# Designing a minibinder for a thioredoxin-like protein

The target is a thioredoxin-like fold domain-containing protein from Bacillota.

Target sequence: MNIKILGSQCAVSNYYQETVEKIAQSLNLTYTIEKIEDDEQLRRYAVYIGCLIGYCPGCNYVPRDSSADKYTPALVINGELKLHSCFPSDEIFIKLLSEYL

Starting binder: GLPVDIDALSEQEFKGAQQIALVQLKIFKRDNPKNEKLLSEAYKKLEKKFEKKGSKKERRKRFKELLEGLIDLMKTGDIEKFKKVLDQ

Modelled complex:
């Protein structure tokens, strides 16, 4: 399975990628994973950079624009957008990724 | 003050904001391994505060206070001050 993590250069989106990879490994999934930070590539999924709570050490705050519906962090599996605009619990990641066993 | 209007968030967005706050504390804990025990205790308390029932207004007021404390923790590293915020 092909996994893409959509997010800016920030600790939260890097942790999102780490979390997804850890869970995929614990489920013994065969996968590739990459982080997509390029605005043009994010727009292909209609996803925009936008911070929900407005402070993150080590990165610039980018407020969510009311004109967009989908924001980072986001998860794409096999070219399909599965999650956006949130960082869910490990339980939600496990349930989602288990669909690919 | 906070740069985001917490009271304007949908319920789904509000739950997402709580989860991102928990993630930020996990990252802070990972980056401060000498304080892992104290920060793990703080994480559990923060998680319980987010699960506490109340009106929409009460839950958002509580979250705003907790988030301000978390931002201060990340800026200053003052764990004892953050513990006081969690114990209110």
């Amino acid at each position: 399975m092909n996994i893409k993590i959509l997010g800016s250069q920030c600790a939260v989106s890097n942790y999102y990628q780490e979390t997804v990879e850890k869970i995929a490994q614990s489920l013994n999934l065969t996968y590739t994973i990459e982080k997509i930070e390029d605005d043009e590539q994010l727009r292909r999924y209609a996803v925009y950079i936008g911070c929900l709570i407005g402070y993150c050490p080590g990165c610039n705050y980018v407020p969510r624009d009311s004109s967009a519906d989908k924001y980072t962090p986001a998860l794409v599996i096999n070219g399909e957008l599965k999650l956006h605009s949130c960082f869910p619990s490990d339980e939600i990641f496990i349930k989602l990724l288990s669909e690919y066993l | 003050g906070l740069p985001v209007d917490i009271d304007a968030l949908s319920e789904q967005e509000f739950k997402g904001a709580q989860q991102i706050a928990l993630v930020q504390l996990k990252i802070f804990k990972r980056d401060n391994p000498k304080n892992e025990k104290l920060l793990s205790e703080a994480y559990k308390k923060l998680e319980k505060k987010f699960e506490k029932k109340g009106s929409k207004k009460e839950r958002r007021k509580r979250f705003k206070e907790l988030l301000e404390g978390l931002i201060d923790l990340m800026k200053t590293g003052d764990i004892e001050k953050f513990k006081k915020v969690l114990d209110q």

All structures and binding changes here are computed predictions, not experimental observations.

## Variant 1

Problem: What follows from changing the binder's A to L at position 17 and K to M at position 75?

Solution: The pair is predicted to diminish binding greatly and is dropped. Originally, A17 in helix 2 rests on target L52, and K75 in helix 4 on target Y55. The variant cannot be placed reliably, so contacts cannot explain the loss.

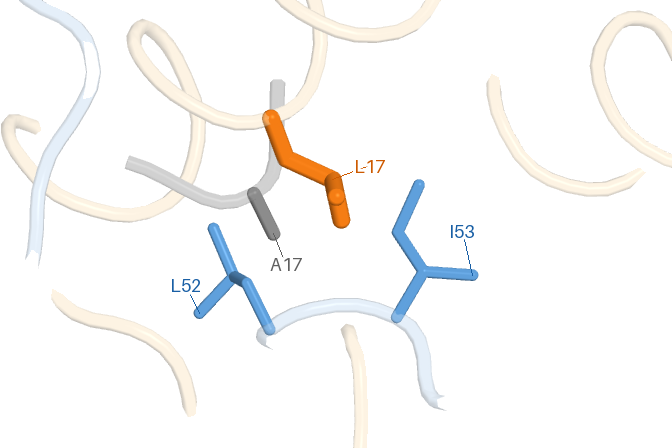
A to L at position 17, with the old side chain gray, the new one orange, and target L52 and I53 blue. Only one of the repeated predictions is pictured each time, with dashes for its possible hydrogen bonds; only those that persist from model to model count as bonds in the text.

## Variant 2

Problem: Does K to L at position 83, in helix 5, matter?

Solution: The variant is about level by the score, so the working design stays. Neither side chain keeps in contact with the target.

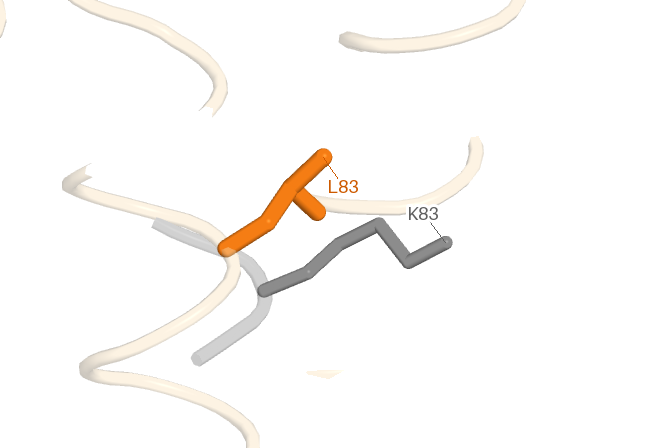
K to L at position 83, with no target residue nearby.

## Variant 3

Problem: How does helix 2 take E to V at position 13, A to L at position 17 and K to E at position 26?

Solution: This is expected to be a much weaker binder and is discarded. Beforehand, E13 grazes target L52, A17 packs against it, and K26 meets target Y15. Afterward, no dependable pose emerges. Binder L17 is again a suspect, but is never tested alone.

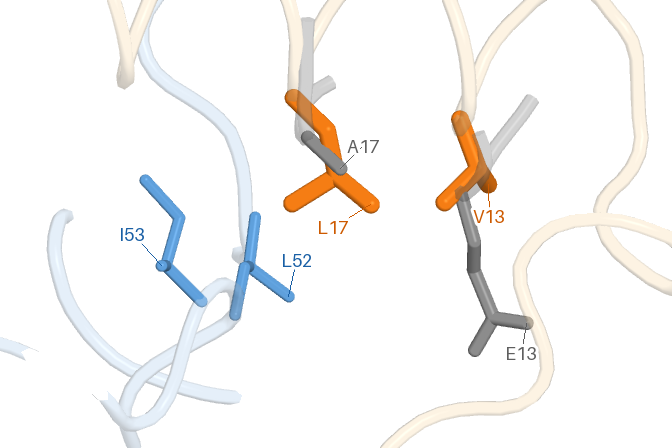
A to L at position 17 and E to V at position 13, beside target L52 and I53.

## Variant 4

Problem: What does Q to H at position 12, in helix 2, do?

Solution: It is predicted to boost binding and enters the working design. Q12 has no lasting contact, whereas H12 hydrogen-bonds to the backbone of target H84 and packs against target C86. Its ring offers both polar nitrogens and a flat face, which probably suits this spot. Binder Q19 also gains a hydrogen bond to the target's F87 backbone.

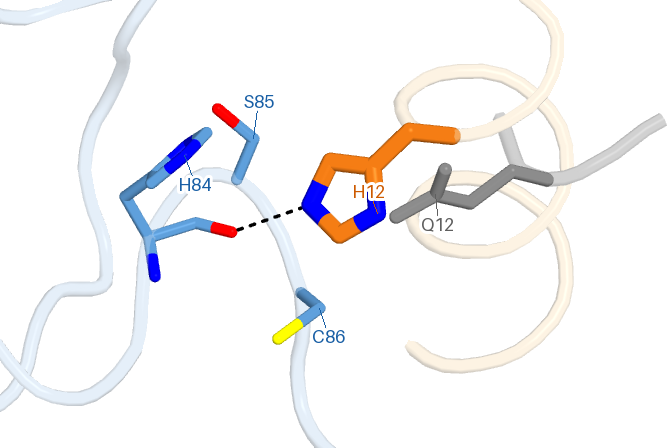
Q to H at position 12, with target H84, S85 and C86.

## Variant 5

Problem: What about two loop edits, L to M at position 9 and Q to N at position 88?

Solution: The variant is superior by the score, and both edits carry forward. L9 lies against target R64, while the flexible M9 only brushes target L52. Binder position 88 has no steady contact either way, and Q24 loses its hydrogen bond to the target's Y55 backbone. These contacts leave the gain unexplained.

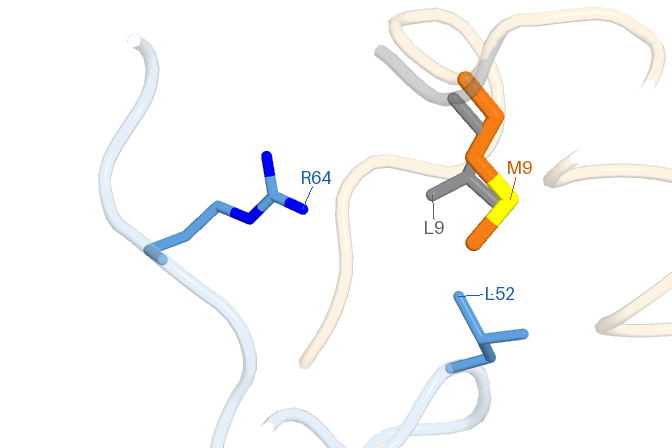
L to M at position 9, with target L52 and R64.

## Variant 6

Problem: How does I to L at position 20, in helix 2, fare?

Solution: It is predicted to diminish binding sharply, so I20 stays. I20 nestles among target V12, L52, I53 and P73, while L20 meets target L52 and F87. Binder H12 and Q19 lose their hydrogen bonds to the target backbone. Since I and L are equal in size, the placement of the branch likely matters.

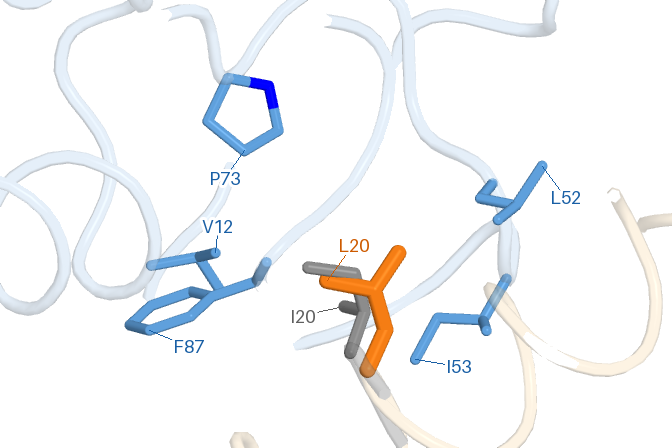
I to L at position 20, among target V12, L52, I53, P73 and F87.

## Variant 7

Problem: What comes of A to F at position 17, R to H at position 30 and L to E at position 67?

Solution: Far inferior by the score, the variant is set aside. In the working design, A17 skims target L52 and I53, R30 forms a salt bridge with target E18, and L67 in helix 4 covers target I53. The new pose is uncertain, but crowding, a lost charge pair or a buried charge could each hurt.

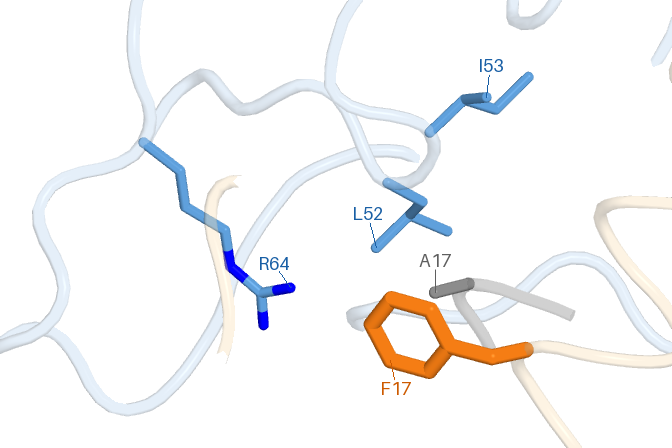
A to F at position 17, near target L52, I53 and R64.

## Variant 8

Problem: Where do P to I at position 3, A to L at position 21 and V to F at position 23 lead?

Solution: A much weaker binder is expected, and none is kept. P3 in helix 1 sits on target G54. In helix 2, A21 just reaches target I53, and V23 fits against target Y15 and F87. Larger side chains may crowd the interface, though there is no reliable pose to confirm it.

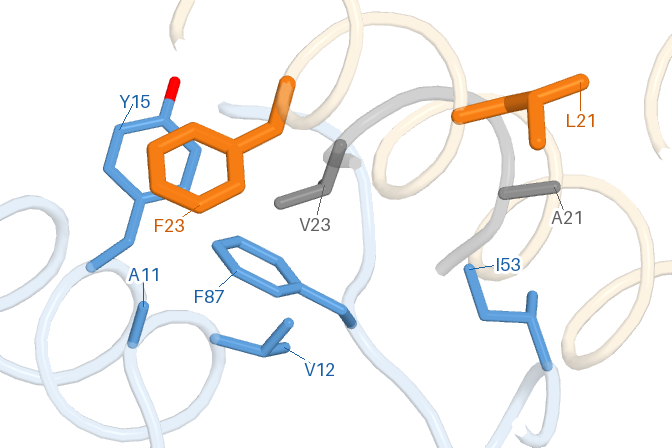
V to F at position 23 and A to L at position 21, with target A11, V12, Y15, I53 and F87.

## Variant 9

Problem: What happens with P to S at position 3, A to Q at position 17 and M to L at position 74?

Solution: This is expected to be a stronger binder and becomes the working design. S3 gives up target G54, and L74 in helix 4 keeps target Y55 but not P57. Where A17 made only glancing contact, Q17 packs against target L52 and hydrogen-bonds to the target's G50 backbone. Binder D5 also gains a hydrogen bond to target S66. The new amide may help, but no edit can be credited alone.

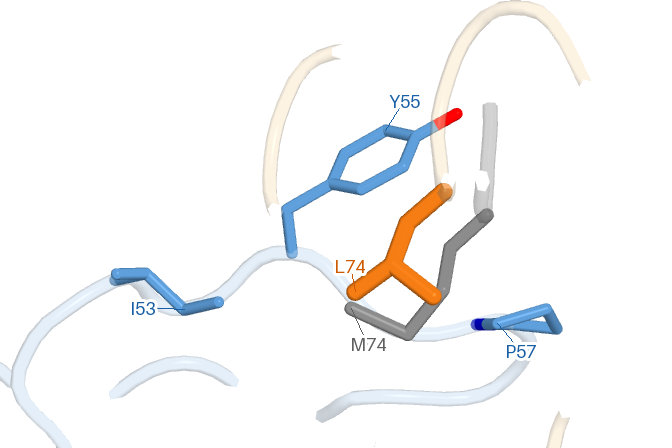
M to L at position 74, with target I53, Y55 and P57.

## Variant 10

Problem: How do L to P at position 2, I to L at position 20 and L to I at position 67 combine?

Solution: They are predicted to diminish binding greatly and are dropped. The binder shifts, and position 2 in helix 1 trades target L52 for a faint touch on target P63. L20 keeps target P73 but loses V12, and position 67 moves from target I53 to L52. Given variant 6, L20 probably contributes.

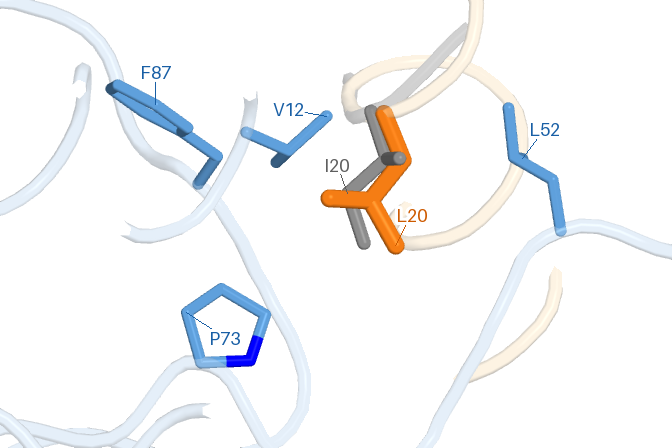
I to L at position 20, with target V12, L52, P73 and F87.

## Variant 11

Problem: What is the effect of H to E at position 12 with Q to N at position 19?

Solution: By the score, the pair is far inferior, so neither stays. The pose moves, and E12 loses the hold on target H84 and C86. The shorter N19 hydrogen-bonds to the backbone of target F87 and P88 but lacks Q19's packing against target F87.

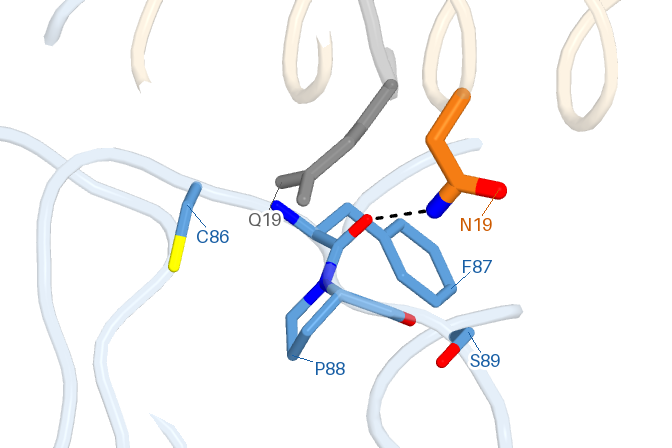
Q to N at position 19, with target C86, F87, P88 and S89.

## Variant 12

Problem: What results from Q to L at position 24, I to F at position 71 and K to Y at position 75?

Solution: The variant is expected to be a much weaker binder and is rejected. L24 adds target I53 and C56 to the existing contact with target V12. In helix 4, position 71 moves from target I53 to Y55, and position 75 from target Y55 to P57. The added hydrophobic bulk may be what shifts the binder, which loses its D5 and H12 hydrogen bonds.

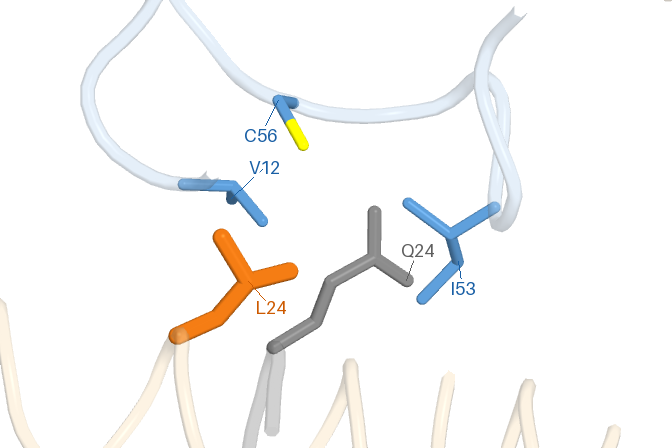
Q to L at position 24, with target V12, I53 and C56.

## Variant 13

Problem: What does E to K at position 41, in helix 3, do?

Solution: Predicted binding is essentially unchanged, and E41 stays. Neither residue steadily engages the target, which likely explains why reversing the charge matters so little.

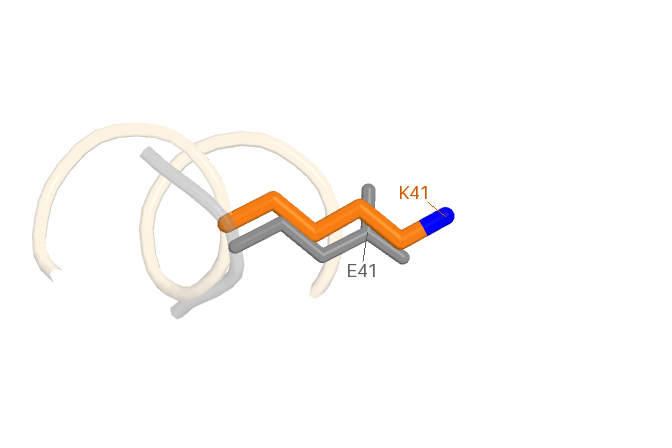
E to K at position 41, with no target residue nearby.

## Variant 14

Problem: How do E to G at position 13 and K to R at position 26 fare?

Solution: Together they are predicted to diminish binding steeply, and neither is kept. E13 forms a salt bridge with target R64 and lies against target Y71 and S85, while K26 leans on target Y15. Neither replacement holds a contact in the shifted pose. G may also loosen helix 2.

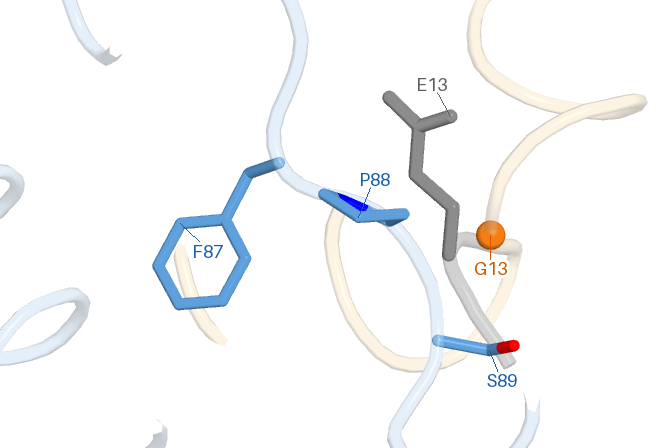
E to G at position 13, with the old binder overlaid on the new pose, near target F87, P88 and S89.

## Variant 15

Problem: What about Q to N at position 19, L to I at position 67 and L to T at position 74?

Solution: The variant is far inferior by the score, leaving the working design unchanged. N19 retains the backbone hydrogen bond to target F87 but not the packing. Position 67 slides from target I53 to Y55, and the smaller, polar T74 meets target P57 instead of Y55. The repositioned binder loses its D5 and H12 hydrogen bonds.

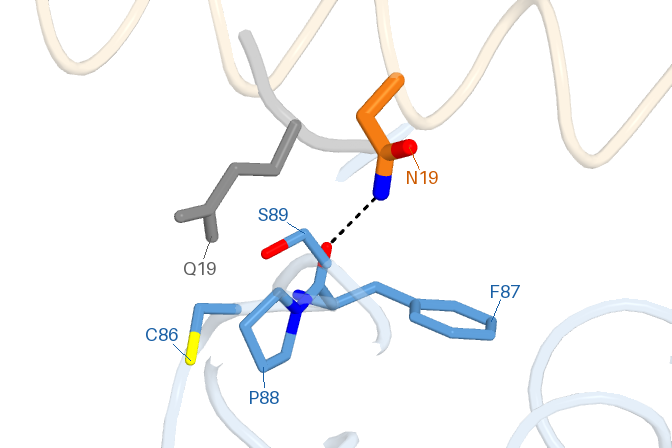
Q to N at position 19, beside target C86, F87, P88 and S89.

## Variant 16

Problem: What follows from L to Y at position 2, V to L at position 23 and K to Y at position 75?

Solution: A far weaker binder is expected, so all are dropped. Y2 only grazes target L52, where L2 packed. L23 keeps target Y15 and F87. Y75 keeps target Y55, bonds to its backbone and adds target C56 and P57. Losses elsewhere may outweigh this, including binder D5's bond to target S66 and H12's packing against target C86.

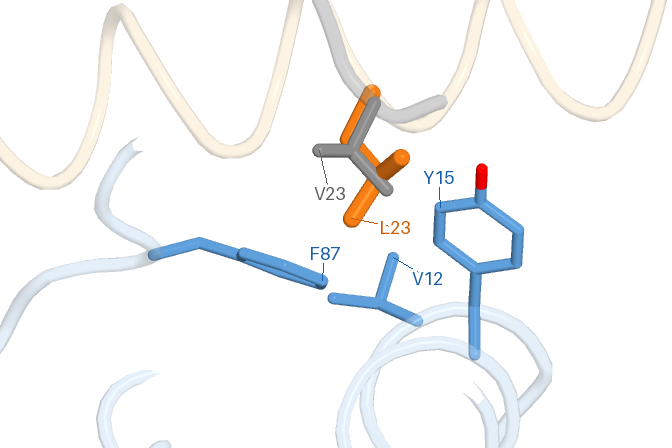
V to L at position 23, with target V12, Y15 and F87.

## Variant 17

Problem: What does H to E at position 12 do by itself?

Solution: It is predicted to diminish binding greatly, so H12 stays. The contacts with target H84 and C86 vanish, as does binder E13's salt bridge to target R64. A carboxylate lacks the ring and normally cannot donate a hydrogen bond, which may explain the loss. This edit could by itself account for variant 11.

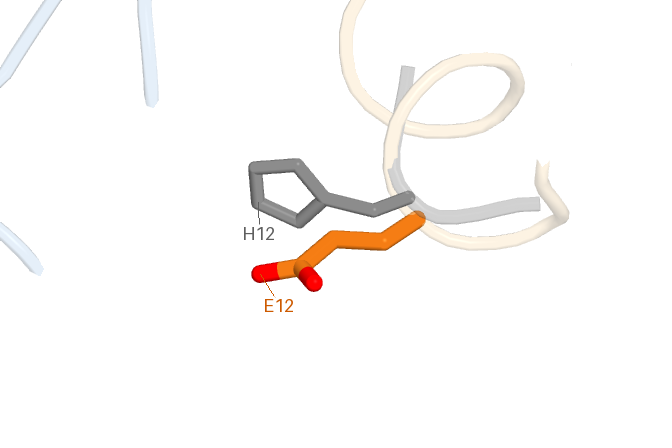
H to E at position 12, with the old binder overlaid on the new pose and no target residue nearby.

## The final design

The best design combines variants 4, 5 and 9 and is expected to be a much stronger binder than the start, with a confidently modelled interface.

Final sequence: GLSVDIDAMSEHEFKGQQQIALVQLKIFKRDNPKNEKLLSEAYKKLEKKFEKKGSKKERRKRFKELLEGLIDLLKTGDIEKFKKVLDN

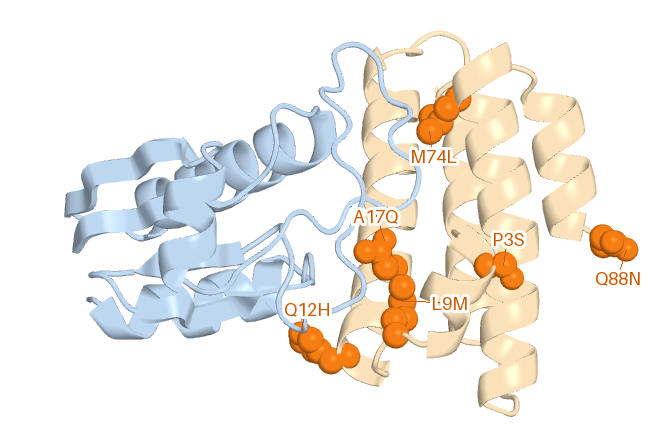
The final complex, with the target pale blue, the binder pale orange and the changed side chains as orange spheres.

## What this target wants

The predictions favor a binder whose helix 2 hydrogen-bonds to exposed target backbone: H12 to target H84, Q17 to target G50 and Q19 to target F87. Of these, only H12 is supported by single edits. Acidic E13 and basic R30 pair with target R64 and E18, while D5 bonds to target S66.

They also favor closely fitted nonpolar side chains: beta-branched I20 on target V12 and P73, V23 on target Y15 and F87, and I27 on target A11, V12 and Y15. Binder L2, I6 and M9 gather on target L52, L67 and I71 cover target I53, and L74 and K75 lie against target Y55.

Avoid E at binder position 12 and L at position 20. On the less direct evidence of combined edits, be wary of L or F at 17, N at 19, I at 67, Y at 75 and removing E13. Extra local packing tends to be disfavored when it costs the binder its hydrogen bonds elsewhere.